Design review: a nanobody against a RinA-family phage activator

The target is a phage transcriptional activator of the RinA family from Clostridium; the sequence used may be only one domain of it.

Target sequence: MNRYTQEQQIAEWLREYNSYKAGIENLTETLNDLSEEGLGINYDKDPSGPTNKFNSRVENVVIKIDKLNIKHRIKIMTNIVNSVDRALASLTDIQRKIIISRCIEGKYYYQFCYQLCISERTARRIKKEALHQMSIVIFGKE

The binder is a nanobody of 114 residues, which meets the target through its three variable loops, CDR1, CDR2 and CDR3.

Starting design: DVQLQESGGGLVQAGGSLRLSCAASGSISRFFIMGWWRQAPGKEREFVARILGSGITELADSVKGRFTISIDSAENTLALQMNRLKPEDTAVYYCFASTSSDYWGQGTQVTVSS

Structure prediction before any mutation:
Amino acid sequence: MNRYTQEQQIAEWLREYNSYKAGIENLTETLNDLSEEGLGINYDKDPSGPTNKFNSRVENVVIKIDKLNIKHRIKIMTNIVNSVDRALASLTDIQRKIIISRCIEGKYYYQFCYQLCISERTARRIKKEALHQMSIVIFGKE
Amino acid sequence: DVQLQESGGGLVQAGGSLRLSCAASGSISRFFIMGWWRQAPGKEREFVARILGSGITELADSVKGRFTISIDSAENTLALQMNRLKPEDTAVYYCFASTSSDYWGQGTQVTVSS
């Protein structure tokens, strides 16, 4: 993946940063709910015999597959958030403020450039330099 | 507008412990970086510890193994647990929080006597 594509991927992760954090919380709750369902003592109380045991085994397998898929998604999203956090921490204060305002909060340049005492042209240049630094932190050089 | 208020400073003997707290107006979860900086008399403000939105922490080398930074979501506070305090830890400790803007507390004095 070339540098341009890496920077585009980081911009996408930044745009979705808060959604990833909220998604991790939501999936963690779903995982906990599935664990509680798997611990229920009232399952399989139907007196119909072997058919009830078979349905119980199929249901348990489905729950295990769902848990594995949820755990995998949590891991992927957590790795993205951790990578973004480390990259943000590597930036200068001005670089970080521009990335947060423009890429995470989605503000237009005229909404924050005045407070930073810079032109929009300067902010665009600093944003590109910041994305480059973040790409080094996340993907490494070259 | 964000307001940060430190508490828990004071006088302690070397080897002792203190726990600093920082209360924030509004939800603490909105910050990308929170942390503690300190300033001793005649010196520039220096980094002590920070915690990122993901919970990743970083401490200055001089305090590693002695200080712990944490967030108490239930109390909506940032905390700094300071153990095995040394006279060189004497400073005003400032709470710091950052979004697209930076916010500083007023500071709390920590004094470690020999």
């Amino acid at each position: 993946m070339n540098r341009y594509t890496q920077e585009q991927q980081i911009a996408e992760w930044l745009r979705e940063y808060n959604s990833y954090k909220a998604g991790i919380e939501n999936l963690t709750e779903t995982l906990n709910d599935l664990s509680e369902e798997g611990l229920g003592i009232n399952y399989d109380k139907d007196p119909s015999g072997p058919t009830n045991k078979f349905n119980s085994r199929v249901e348990n397998v489905v729950i295990k597959i769902d848990k594995l898929n949820i755990k995998h998604r949590i891991k992927i999203m957590t790795n993205i958030v951790n990578s973004v956090d480390r990259a943000l921490a590597s930036l200068t204060d001005i670089q970080r403020k521009i990335i947060i305002s423009r890429c995470i909060e989605g503000k237009y340049y005229y909404q924050f450039c005045y407070q930073l005492c810079i032109s929009e042209r300067t902010a665009r240049r600093i944003k590109k330099e910041a994305l480059h630094q973040m790409s080094i932190v996340i993907f490494g050089k070259e | 507008d964000v307001q940060l208020q430190e508490s828990g400073g004071g006088l302690v003997q070397a080897g002792g412990s203190l726990r600093l707290s920082c209360a924030a107006s509004g939800s603490i979860s909105r910050f990308f970086i929170m942390g503690w900086w300190r300033q001793a008399p005649g010196k520039e403000r220096e980094f002590v510890a920070r915690i990122l939105g993901s919970g990743i922490t970083e401490l200055a080398d001089s305090v590693k193994g002695r200080f712990t930074i944490s967030i108490d979501s239930a109390e909506n506070t940032l905390a700094l647990q300071m153990n095995r305090l040394k006279p060189e830890d004497t400073a005003v400790y400032y709470c710091f929080a950052s979004t697209s803007s930076d916010y500083w507390g007023q500071g709390t004095q920590v004094t470690v006597s020999s």

Structures and binding outcomes alike are computed here; none has been measured.

The starting design sits on a mostly helical face of the target. In CDR1, Phe32 lies against target Tyr17, Leu88, Ile100 and Ile104, while Ile33 rests on target Arg96. In CDR2, Leu52 touches target Asp85 and Ala89, Ser54 hydrogen-bonds to Asp85, and Ile56 covers Asn82 and Arg86. Arg50, also in CDR2, is close to target Arg96, a pairing of like charges. In CDR3, Ser100 hydrogen-bonds to target Glu105, and Asp102 forms a salt bridge with Lys97 despite having Asp93 nearby. The site therefore mixes a greasy strip with charged residues of both signs.

1. Thr99→Trp, in CDR3, outperforms the starting design in silico and becomes the best design so far. Thr99 makes only slight contact with target Ile100. Trp99 covers Tyr17, Ile100 and Ile104 and hydrogen-bonds to Glu105. Phe32 shifts off those three residues and onto Asp85, Ala89 and Arg96, keeping Leu88. A likely reason is that a large aromatic side chain fills the greasy strip better than a small polar one.

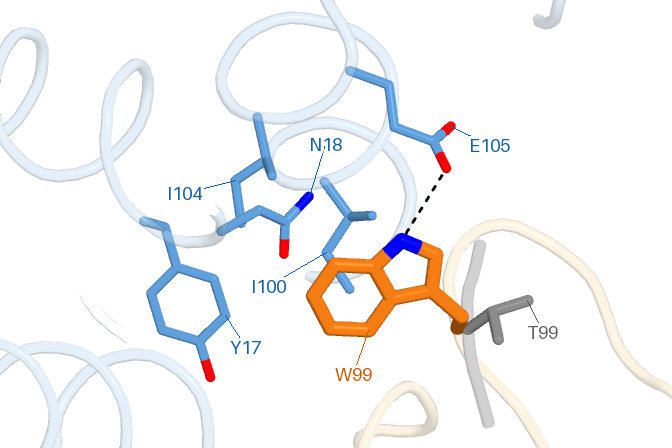
Close-up of Thr99→Trp with target Tyr17, Ile100, Ile104 and Glu105; old side chain gray, new one orange, target residues blue. Each close-up shows one of several predicted models, with close polar atoms joined by dashes; the text counts only contacts that most of the models share.

2. Leu52→Arg, in CDR2, is predicted to be strongly deleterious, so the best design so far is kept. Leu52 rests on target Ala89, a small nonpolar contact. Arg52 has no reliably modelled position, so its new contacts cannot be read. A long, charged side chain is probably a poor replacement beside a residue as small as alanine.

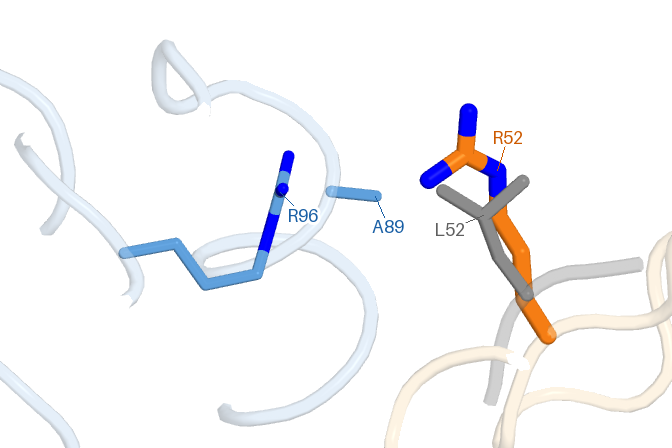
Close-up of Leu52→Arg, with target Ala89 and Arg96.

3. Leu52→Tyr puts an uncharged aromatic at the same CDR2 position. This candidate underperforms the best design so far by a wide margin in silico and is dropped. The contact between Leu52 and target Ala89 disappears, and Tyr52 finds no lasting contact of its own. Since Tyr carries no charge, side-chain size may be part of the problem here.

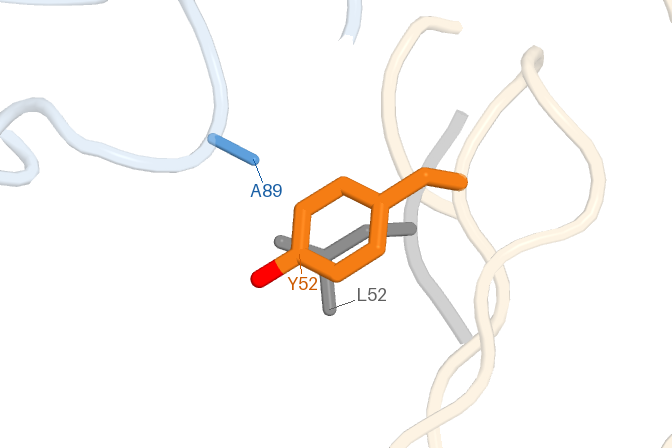
Close-up of Leu52→Tyr, with target Ala89.

4. Trp99→Gly, in CDR3, is predicted to bind far more weakly than the best design so far, which stays in place. Trp99 had covered target Tyr17, Ile100 and Ile104 and hydrogen-bonded to Glu105; Gly99 only grazes Lys97 and Ile100. Leu52 also loses its contact with Ala89. Glycine has no side chain to fill the greasy strip, which probably accounts for much of the drop.

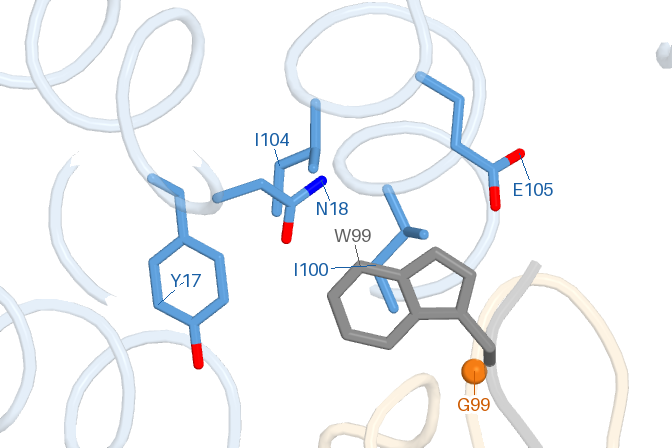
Close-up of Trp99→Gly, with target Tyr17, Ile100, Ile104 and Glu105.

5. Ser29→Asp + Phe32→Arg changes two CDR1 residues, and predicted affinity decreases sharply; the best design so far is unchanged. Before, the backbone of Ser29 hydrogen-bonds to target Lys21, and Phe32 covers Asp85, Leu88, Ala89 and Arg96. Neither new side chain is placed with confidence. Swapping an aromatic for a charged group beside Leu88 and Ala89 may well be costly, but the pair cannot be separated.

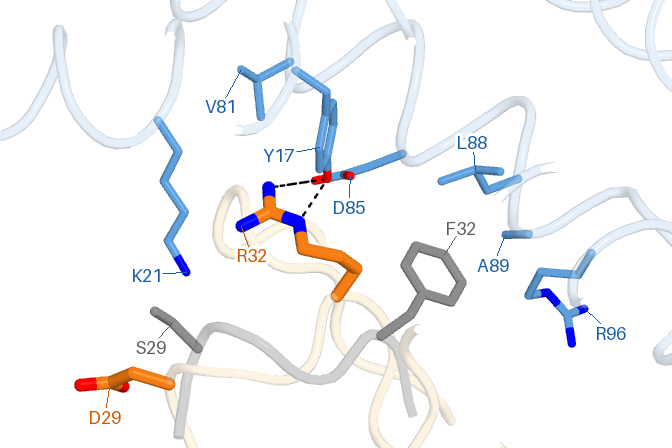
Close-up of Ser29→Asp and Phe32→Arg, with target Lys21, Asp85, Leu88, Ala89 and Arg96.

6. Gly53→Tyr + Ser101→Thr joins a CDR2 mutation to a CDR3 one. The candidate is predicted to be strongly deleterious and is not carried forward. Gly53 just brushes target Asp85, whereas Tyr53 lies against Lys21. Position 101 keeps the same faint contact with Gln115. Leu52 lets go of Ala89, so the bulkier residue 53 may disturb its neighbor, though that small loss hardly explains so large a drop.

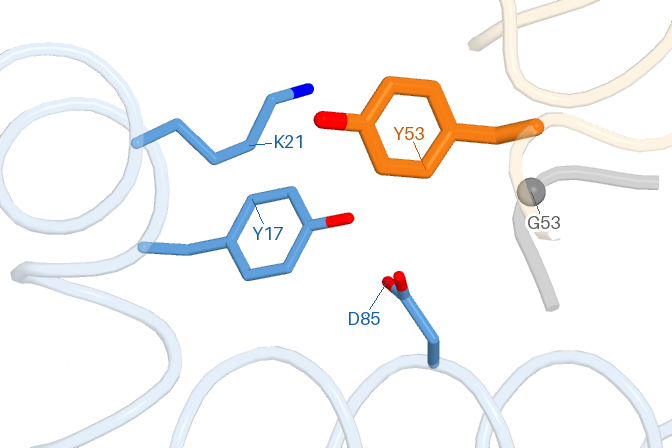
Close-up of Gly53→Tyr, with target Tyr17, Lys21 and Asp85.

7. Ser29→Phe + Phe32→Tyr returns to CDR1, and the result falls far below the best design so far in silico, which is retained. The starting contacts are the backbone hydrogen bond from Ser29 to target Lys21 and the cover Phe32 gives Asp85, Leu88, Ala89 and Arg96. Both new residues are modelled without a dependable position. The contacts therefore do not explain the loss, nor show which mutation causes it.

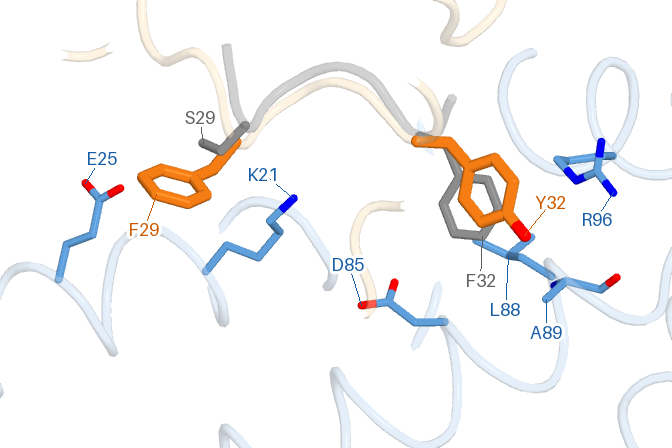
Close-up of Ser29→Phe and Phe32→Tyr, with target Lys21, Asp85, Leu88, Ala89 and Arg96.

8. Ser100→Gly, in CDR3, is predicted to bind much more weakly, and the best design so far stands. Ser100 hydrogen-bonds to target Glu105. Gly100 is not confidently placed, and it has no side chain with which to replace that bond. Losing a polar partner for Glu105 may contribute, but one hydrogen bond is a thin explanation for a drop of this size.

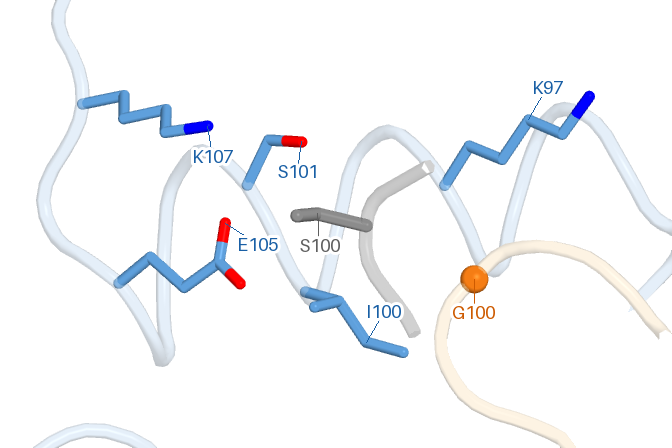
Close-up of Ser100→Gly, with target Lys97, Ile100, Ser101, Glu105 and Lys107.

9. Trp99→Lys, in CDR3, underperforms the best design so far in silico, by a plain rather than a large margin, and is set aside. Lys99 gains a salt bridge with target Glu105 but gives up the contacts of Trp99 with Tyr17, Ile100 and Ile104. Phe32 moves back onto those three residues and leaves Asp85, Ala89 and Arg96. The new charge pair probably does not repay the lost aromatic cover.

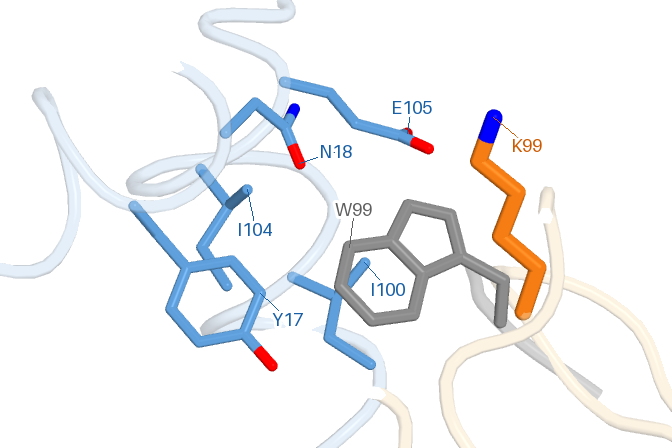
Close-up of Trp99→Lys, with target Tyr17, Ile100, Ile104 and Glu105.

10. Met34→Val, in CDR1, is predicted to be beneficial, and this candidate becomes the best design so far. Neither Met34 nor Val34 has a lasting contact with the target. Nearby, Ile56 gains contact with target Asp85, while Ser54 rests less closely on Asp85 but keeps its hydrogen bonding there. These shifts are small, and the contacts do not really explain the gain; any effect of residue 34 is presumably indirect.

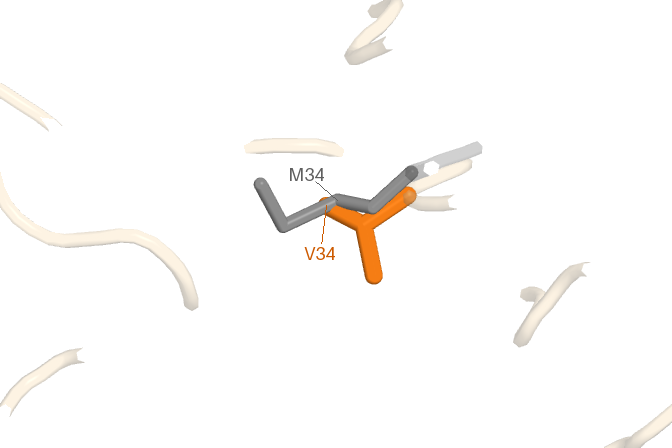
Close-up of Met34→Val, where no target residue is close enough to be drawn.

11. Phe32→Tyr + Ser54→Ile pairs a CDR1 mutation with a CDR2 one. Predicted affinity decreases by a large margin, and the best design so far remains. Tyr32 hydrogen-bonds to the target backbone at Asp85 and Ala89 and still lies against Asp85, Leu88 and Arg96. Ile54 keeps the binder's backbone hydrogen bond to Asp85 but loses the side-chain hydrogen bonds of Ser54 to Asn82 and Asp85, touching Thr78 instead. Ile56 also leaves Asp85. Trading a polar side chain for a greasy one beside Asn82 and Asp85 is a plausible cost, though the two mutations are not isolated.

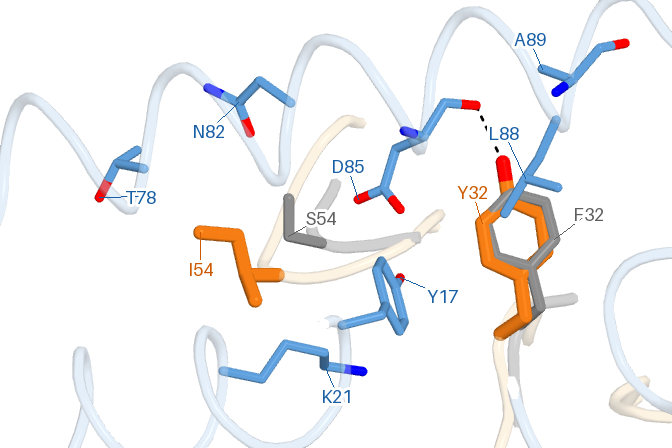
Close-up of Phe32→Tyr and Ser54→Ile, with target Thr78, Asn82, Asp85, Leu88 and Ala89.

12. Phe32→Trp + Ile56→Val is predicted to be strongly deleterious, and neither mutation is kept. Phe32 had covered target Asp85, Leu88, Ala89 and Arg96, and Ile56 had rested on Asp85 and Arg86. Neither replacement has a trustworthy modelled position. Trp is larger than Phe and may not fit the same space, but the contacts cannot confirm this or clear Val56.

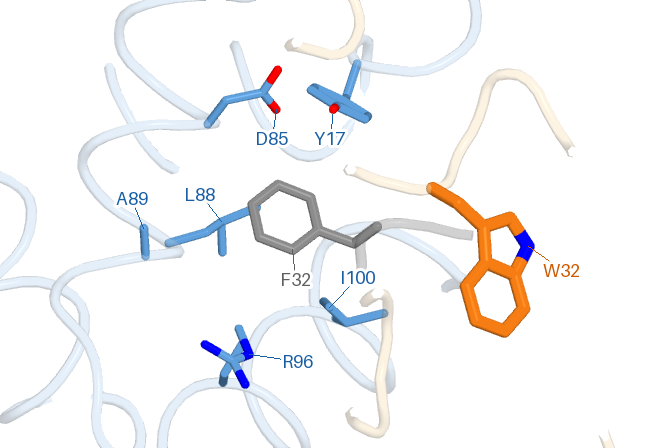
Close-up of Phe32→Trp, with target Asp85, Leu88, Ala89 and Arg96.

13. Phe32→Ile, a single CDR1 mutation, falls far short of the best design so far in silico, and Phe32 is retained. Ile32 still touches target Asp85 and Leu88 but no longer reaches Ala89 or Arg96. Leu52 gains contact with Asp85, Ser54 and Ile56 both gain Asn82, and Ile56 loses Asp85. Those gains evidently do not compensate in the prediction, perhaps because Ile is smaller and lacks an aromatic ring.

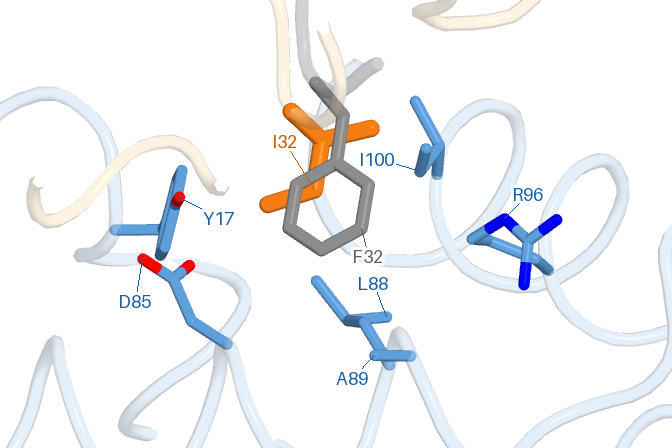
Close-up of Phe32→Ile, with target Asp85, Leu88, Ala89 and Arg96.

14. Ile33→Tyr + Leu52→Thr, in CDR1 and CDR2, is predicted to bind more tightly and becomes the best design so far. Tyr33 stays on target Arg96, as Ile33 did, while Thr52 gives up the contact with Ala89. Elsewhere, Arg50 forms a salt bridge with Asp93, Ile56 adds Ala89, and the backbone of Ser29 hydrogen-bonds to Lys21. Ser54 loses its hydrogen bond to Asn82 and its backbone bond to Asp85. The new opposite-charge pair may help, but credit cannot be divided between the two mutations.

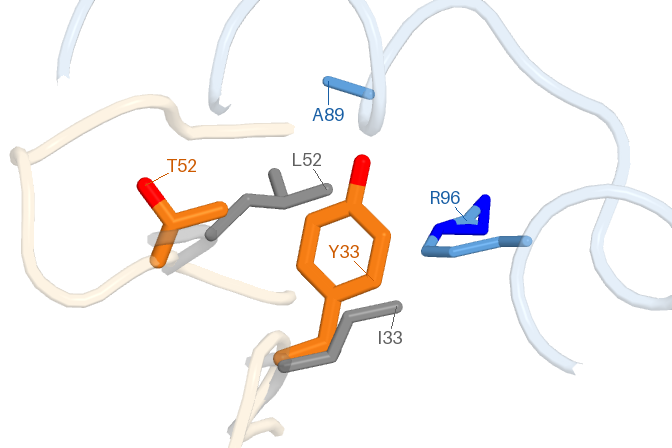
Close-up of Ile33→Tyr and Leu52→Thr, with target Ala89 and Arg96.

15. Phe32→Tyr + Ile56→His gives a candidate predicted to bind far more weakly, so the best design so far holds. Tyr32 keeps target Leu88, Ala89 and Arg96 but leaves Asp85. His56 makes no lasting contact, where Ile56 had covered Asp85, Arg86 and Ala89. Arg50 loses its salt bridge with Asp93 and Ser54 its hydrogen bond to Asp85, while Ser100 gains one to Glu105. Losing the greasy cover of Ile56 probably contributes, though the share of each mutation is unknown.

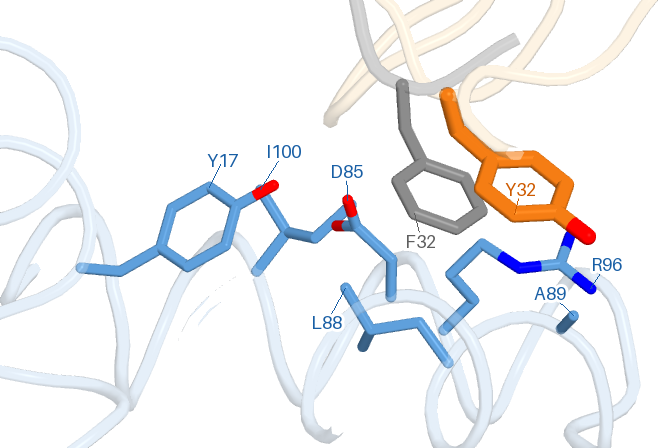
Close-up of Phe32→Tyr, with target Asp85, Leu88, Ala89 and Arg96.

16. Tyr33→Ile restores the earlier CDR1 residue while leaving Thr52 in place. It underperforms the best design so far by a wide margin in silico, and Tyr33 is kept. Ile33 has only marginal contact with target Arg96. The salt bridge from Arg50 to Asp93 is lost, as is the contact of Ile56 with Ala89, although Ser54 settles against Asp85. With Thr52 present, the larger aromatic Tyr33 appears to be needed, probably because it covers Arg96 better.

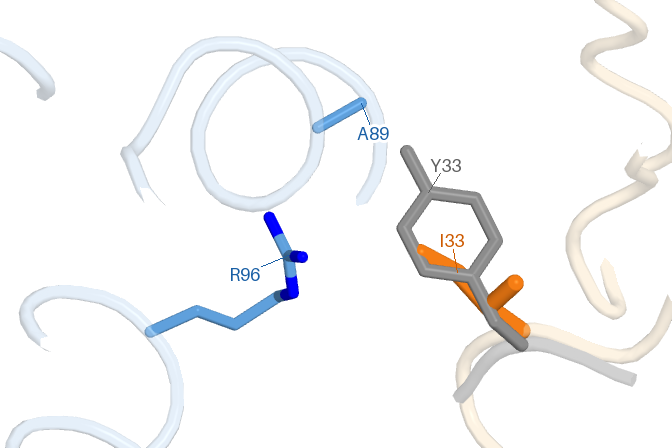
Close-up of Tyr33→Ile, with target Ala89 and Arg96.

The overall best is the candidate carrying Thr99→Trp, Met34→Val, Ile33→Tyr and Leu52→Thr. It is predicted to bind far more tightly than the starting design, with a confidently modelled interface.

Final design: DVQLQESGGGLVQAGGSLRLSCAASGSISRFFYVGWWRQAPGKEREFVARITGSGITELADSVKGRFTISIDSAENTLALQMNRLKPEDTAVYYCFASWSSDYWGQGTQVTVSS

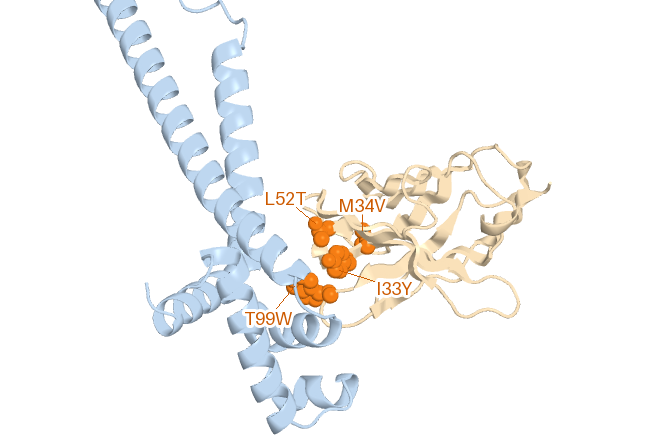
The whole final complex, target pale blue and binder pale orange, with the side chains that differ from the starting design as orange spheres.

What this target wants from a binder, as far as the predictions go, is aromatic cover over its greasy strip, framed by well-matched polar and charged contacts. At position 99 they favor Trp, which covers target Tyr17, Ile100 and Ile104 and hydrogen-bonds to Glu105; Thr, Gly and Lys all fare worse. At position 32 they favor Phe against Asp85, Leu88, Ala89 and Arg96. Ile alone is much worse there, while Tyr, Trp and Arg fail only in company with other mutations, so the case against each is less certain. Tyr33 suits Arg96 better than Ile does once Thr52 is present.

Position 52 should avoid Arg and Tyr. Thr is accepted alongside Tyr33, but its own effect is unknown. Val34 is favored over Met for reasons the contacts do not show.

Around the edge, it makes sense to keep Ser54 for its hydrogen bond to Asp85 and Ile56 for its cover of Asp85, Arg86 and Ala89, though their replacements were tried only in pairs. Arg50 facing Asp93 and Asp102 facing Lys97 match opposite charges, but neither was varied. Ser100→Gly is best avoided, even though the bond from Ser100 to Glu105 is absent from the final interface and so may not be the reason. Changes at Ser29 and Gly53 call for caution, since they appeared only in pairs that did badly.